The target is a TonB family protein from Bacteroidota.

Target sequence: MYLKKILMGLILGLGISLIANQAKAQETVQKQVEEMPVPPGGMEGFTKYMIENLKYPAAAKEANIQGMVMVTFVVRADGSVDTIEVLRGIGGGCDEEAVRVVAESGKWTPGKNGGKAVATQMTLPIQFKI

Starting minibinder: MNLENPKSPYVVIDDKGRFYIARPHPNPDGSLTFYVYEYDKDDESDDYTPKKYTKEEFEELLQ

This is the structural model for those sequences.
Amino acid sequence: MYLKKILMGLILGLGISLIANQAKAQETVQKQVEEMPVPPGGMEGFTKYMIENLKYPAAAKEANIQGMVMVTFVVRADGSVDTIEVLRGIGGGCDEEAVRVVAESGKWTPGKNGGKAVATQMTLPIQFKI
Amino acid sequence: MNLENPKSPYVVIDDKGRFYIARPHPNPDGSLTFYVYEYDKDDESDDYTPKKYTKEEFEELLQ
């Protein structure tokens, strides 16, 4: 389903469509960029958003669950956020809360290399402290 | 832990309603300055000017 199918598609003569599809499929997620993605409203807007929306889950507080959740996500070239994953979690609902606030954060300014918007991987550490 | 992106914000929420967002900034000598946005639920202010902390000062703030 891999290299041979791609080669047979080329042989079947949809070259322009295949080139366009390859360009789309080749959107490479960058870990280092010249200009980092900017959250909606800049750092001040992100701060207000997190203050208003991030909650310490009551179940986690009652169970004395604390620590750092590491969330990774991709800011796409169009500013959309996807591929939200917990790299490290602590449970108690904290991991899900971290994912939720990232998913609901809105449209970001994309990262750029050479003035061109690129997909960029972000890491957001969130510490839940008692 | 070494963060994969040193420009990413670092968020802290505690069980007393305090909230911190810090952005580490590397200095020319290799040390870090933390630009910290602080919020306390008892201090209703729309001033989001960050304060500057050394790494040690920021770690003490979190205690």

All structures and binding effects here are computed predictions, not measurements.

Q: Could D to L at binder position 15 boost predicted affinity?

A: No, it likely reduces binding. Loop residue D15 rests against target K61 and I130 and makes a backbone hydrogen bond with target K129. With leucine, the complex cannot be modelled confidently, so perhaps this spot needs a polar side chain.

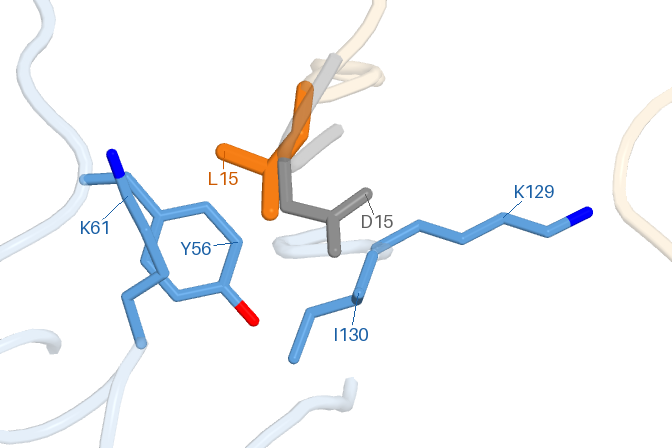
D to L at position 15, with the old side chain gray, the new one orange, and target Y56, K61, K129 and I130 blue. Only one of the repeated predictions is pictured each time, with dashes for its possible hydrogen bonds; only those that persist from model to model count as bonds in the text.

Q: Does I to L at position 13 strengthen modelled binding?

A: No, predicted binding weakens. In the binder's first strand, I13 pairs its backbone with target Q127 and K129 and nestles against L54, K55, Y56 and F128. Leucine gives no reliable binding arrangement. Branching next to the backbone, which suits strands and which leucine lacks, may matter.

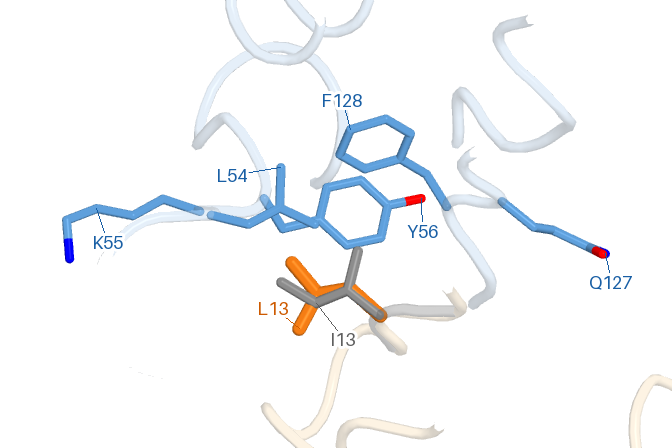
I to L at position 13, beside target L54, K55, Y56 and F128.

Q: With F to I at position 19, would the binder's predicted grip loosen?

A: No, it is expected to tighten, and this becomes the parent sequence. Both residues reach from the second strand to target M50, I51 and L54. Binder Y48 gains target E44, while binder L62 replaces D14 against target K129. These small shifts offer no clear explanation.

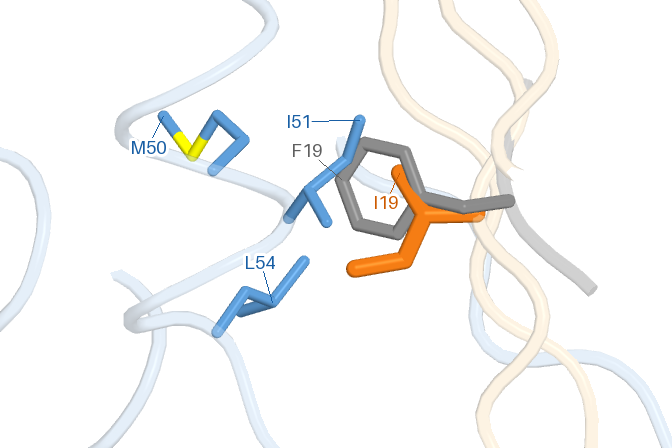
F to I at position 19, beside target M50, I51 and L54.

Q: On this new parent sequence, does I to L at position 13 cost any predicted binding?

A: Yes, modelled binding is lost. Isoleucine holds the same target patch from L54 to F128, and leucine again leaves the binder's placement uncertain. Equal size and hydrophobicity apparently cannot make up for a different shape.

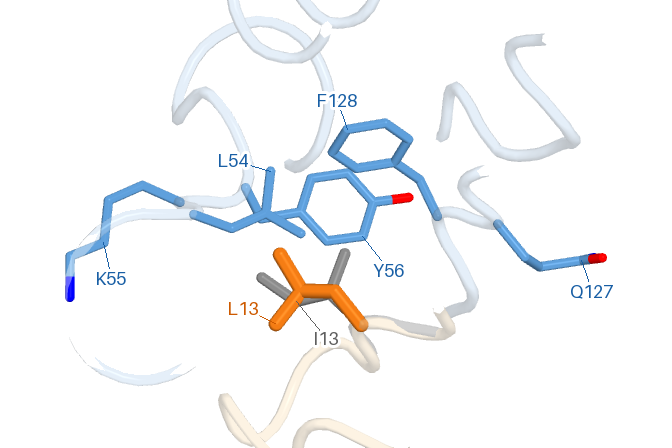
I to L at position 13, near target L54, Y56, Q127 and F128.

Q: Y to W at position 37: keep or toss?

A: Either, as predicted binding is about level, and the parent sequence stays. Y37, in the third strand, touches target M43 and T47, while tryptophan reaches only M43. The larger ring seems to add nothing useful.

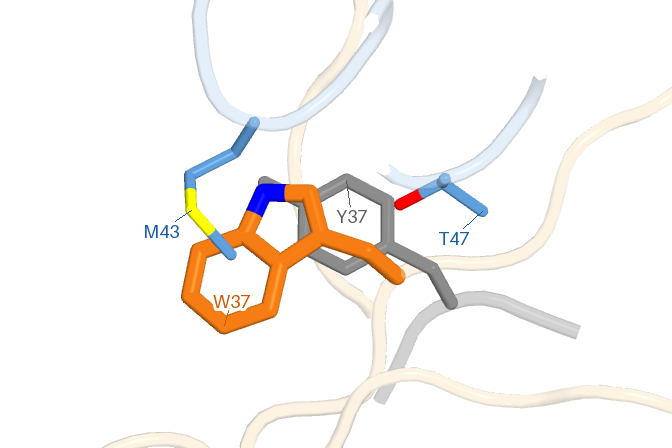
Y to W at position 37, beside target M43 and T47.

Q: Could Y to R at position 10 boost predicted affinity?

A: No, it likely stays level. This first-strand side chain trades target P125 for M68, and neighbouring binder P9 loses target F46. An aromatic ring appears dispensable here.

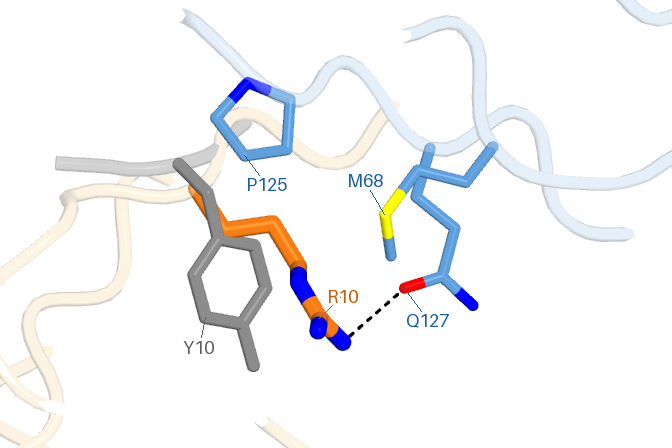
Y to R at position 10, beside target M68, P125 and Q127.

Q: Does P to I at position 9 strengthen modelled binding?

A: Yes, predicted binding strengthens, and the substitution is carried forward. Just before the first strand, proline touches target M43 and F46. Isoleucine keeps M43 and exchanges F46 for P39 and L124, plausibly filling this hydrophobic patch more fully.

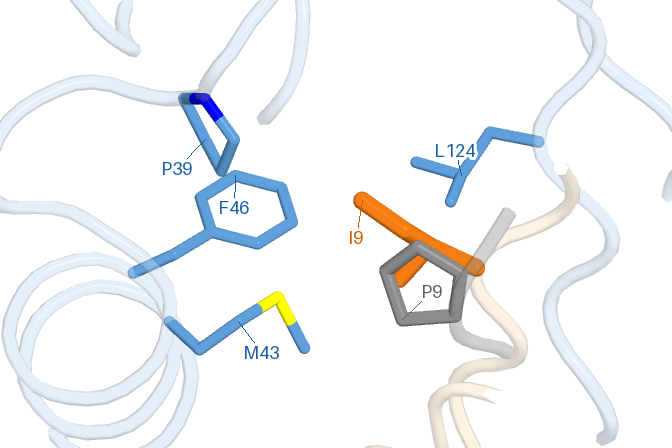
P to I at position 9, among target P39, M43, F46 and L124.

Q: With V to I at position 12, would the predicted grip loosen?

A: No, it should stay about the same. Both first-strand residues lie against target Q127 and K129, so the extra carbon finds no new partner.

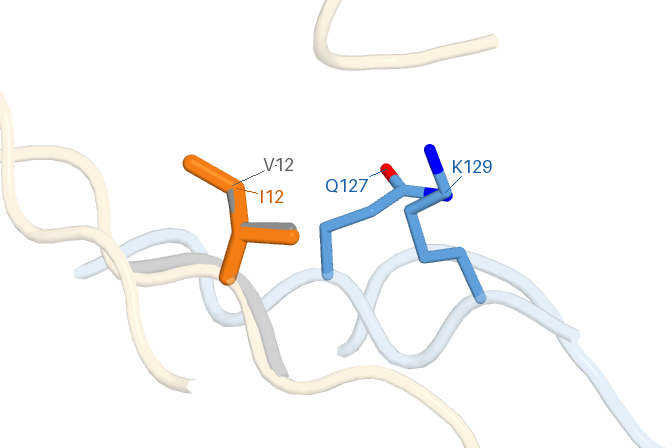
V to I at position 12, beside target Q127 and K129.

Q: Does I to Y at position 19 cost any predicted binding?

A: No, the computed gain is large, and tyrosine joins the parent sequence. It keeps the contacts with target M50, I51 and L54 and adds hydrogen bonds to the backbone of I51 and L54. Since phenylalanine fared worse than isoleucine here, the hydroxyl probably matters more than the ring alone.

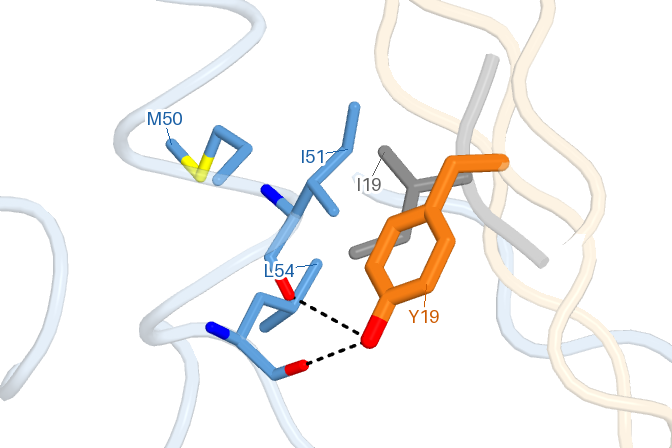
I to Y at position 19, beside target M50, I51 and L54.

Q: R to E at position 23 with Y to L at position 48: keep or toss?

A: Keep, since predicted binding improves, and both enter the parent sequence. Position 23, in the second strand, touches target M43 with either charge. In a binder loop, L48 gives up tyrosine's contacts with target E44 and T47, retains K48 and gains I51, a natural hydrophobic partner. This step cannot separate the two contributions.

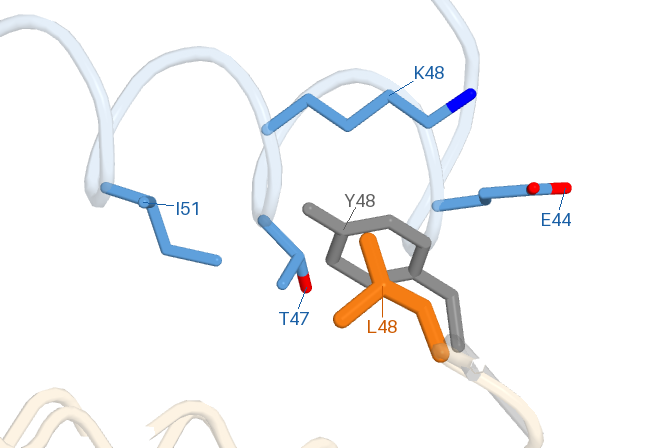
Y to L at position 48, near target E44, T47, K48 and I51.

Q: Could E to D at position 4 boost predicted affinity?

A: No, it likely stays level. Neither acidic residue makes lasting contact with the target from this loop.

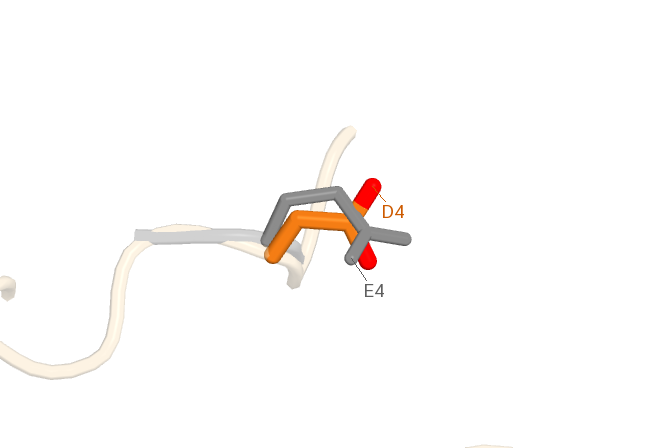
E to D at position 4, with no target residue close enough to draw.

Q: Does D to K at position 15 strengthen modelled binding?

A: No, predicted binding stays about the same. Lysine keeps aspartate's contacts with target Y56, K61 and I130 and the backbone bond with K129. With either charge tolerated and leucine disfavored earlier, polarity seems more important than sign.

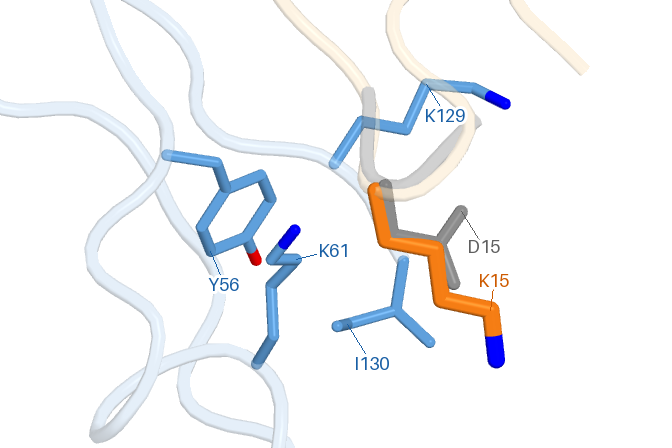
D to K at position 15, beside target Y56, K61, K129 and I130.

Q: With I to V at position 13 and Y to S at position 37, would the predicted grip loosen?

A: No, it is expected to hold steady. Valine loses target K55 and Y56 but keeps L54, F128 and the strand pairing. Serine loses target M43 and E44 and only grazes T47. The lost contacts seem expendable, but the parent sequence stays.

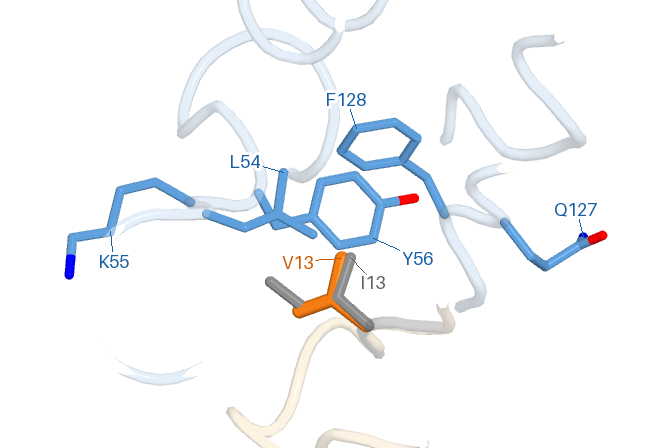
I to V at position 13, near target L54, K55, Y56 and F128.

Q: Do V to I at position 12 and I to L at position 13 together cost any predicted binding?

A: Yes, modelled binding falls. Binder I12 adds target K129 to its Q127 contact. L13 preserves the strand pairing and touches target L54, K55 and Y56, but misses F128. Leucine is the likelier cause, since it hurt alone on earlier parent sequences, whereas I12 was neutral.

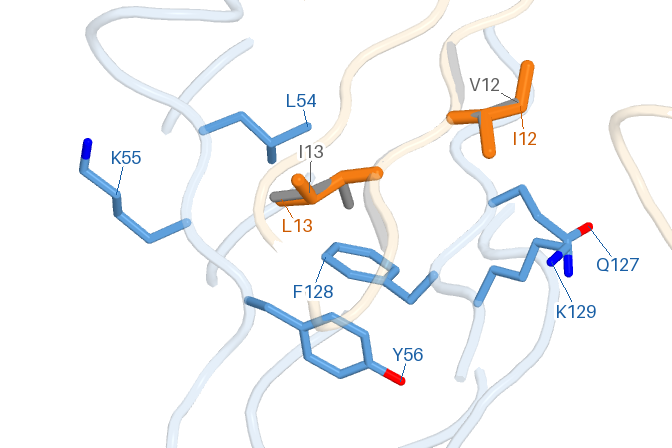
V to I at position 12 and I to L at position 13, near target L54, Q127, F128 and K129.

Q: E to W at position 23: keep or toss?

A: Either, as predicted binding hardly moves, and glutamate stays. Tryptophan keeps target M43, adds P39 and F46, and hydrogen-bonds to T47. Meanwhile binder I9 loses target P39 and M43, so the two side chains may be competing for one patch.

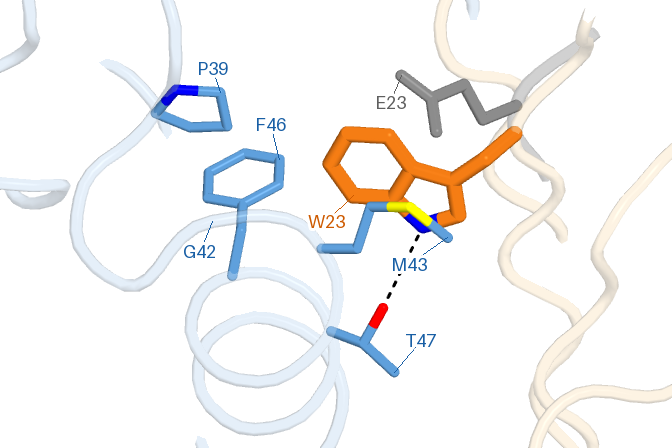
E to W at position 23, among target P39, M43, F46 and T47.

Q: Could Y to D at position 39 boost predicted affinity?

A: No, it likely reduces binding. Both residues touch target I51 from the third strand, but with aspartate, binder L48 loses its own contact there. A small charged group is probably poor cover for this hydrophobic side chain.

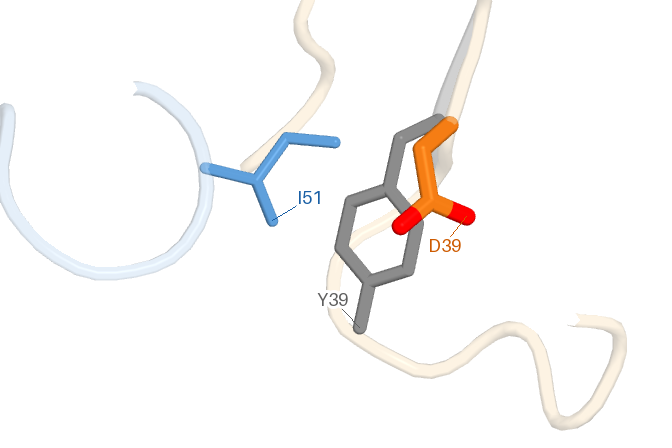
Y to D at position 39, beside target I51.

Q: Does I to L at position 9 strengthen modelled binding?

A: No, predicted binding is about unchanged. Leucine keeps target P39, M43 and F46 but loses L124, while binder V11 and I21 gain F46. This loop position seems less particular about shape than position 13.

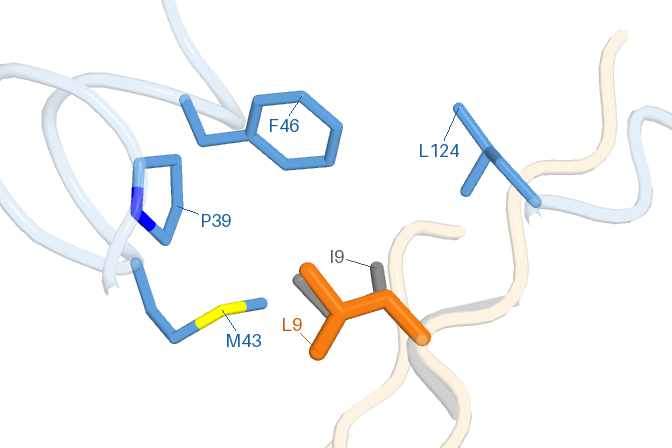
I to L at position 9, among target P39, M43, F46 and L124.

Q: With I to V at position 13 alone, would the predicted grip loosen?

A: No, it should stay about the same. Valine again gives up target K55 and Y56, and binder Y19 loses its hydrogen bond to target I51. Like isoleucine, valine branches next to the backbone and reaches target F128, which may explain why it serves where leucine does not.

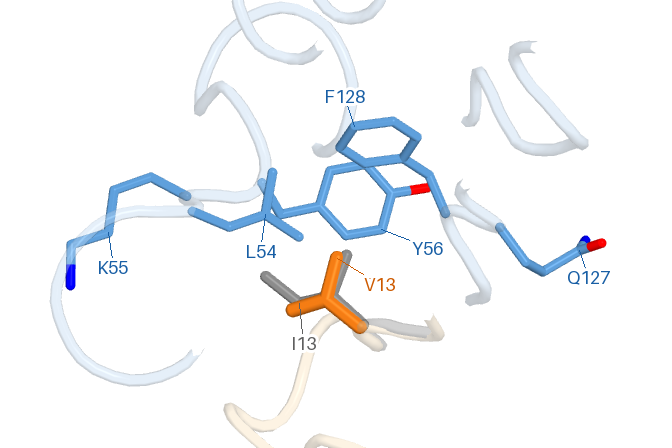
I to V at position 13, near target L54, Y56, Q127 and F128.

Q: Does L to P at position 62 cost any predicted binding?

A: Yes, modelled binding drops. At the end of the binder's helix, L62 hydrogen-bonds through its backbone to target K129. Proline merely touches K129, the bond shifts to binder L61, and binder L48 loses target I51. Proline's rigid ring may distort the helix end.

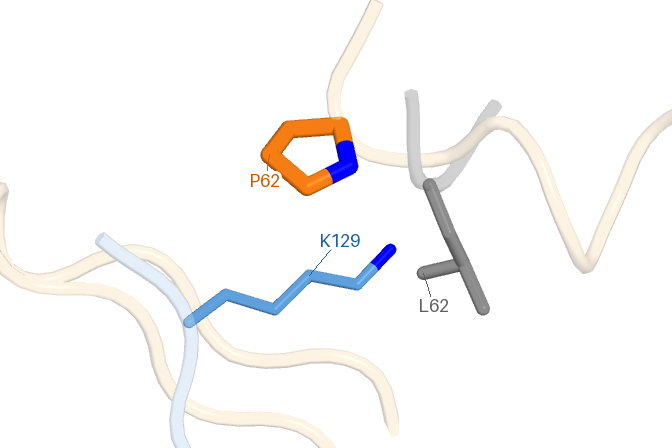
L to P at position 62, beside target K129.

The best design comes from step 10 and is predicted to bind far better than the start. It carries P to I at position 9, F to Y at position 19, R to E at position 23 and Y to L at position 48.

Final sequence: MNLENPKSIYVVIDDKGRYYIAEPHPNPDGSLTFYVYEYDKDDESDDLTPKKYTKEEFEELLQ

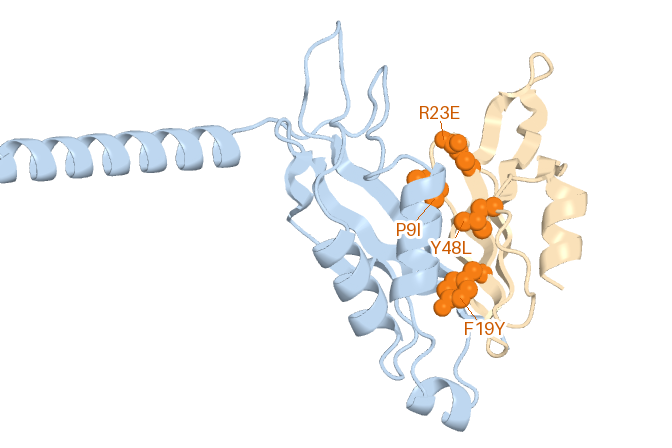
The final complex, with the target pale blue, the binder pale orange and the substituted side chains as orange spheres.

The predictions favor a binder whose backbone, through positions 11, 13 and 15, pairs with target P125, Q127 and K129, while its side chains cover the hydrophobic surface alongside. They favor isoleucine or valine at position 13 against target L54 and F128, and isoleucine or leucine at position 9 against target P39 and M43. The largest computed gain comes from tyrosine at position 19, which combines hydrophobic contact with hydrogen bonding to the target's backbone. Target I51 also appears well served by binder Y39 and L48, though L48 was only tried together with E23.

Position 15 accepts either aspartate or lysine, and positions 4, 10, 12, 23 and 37 tolerate the alternatives tried. The predictions advise against leucine at position 13 or 15, aspartate at 39 and proline at 62.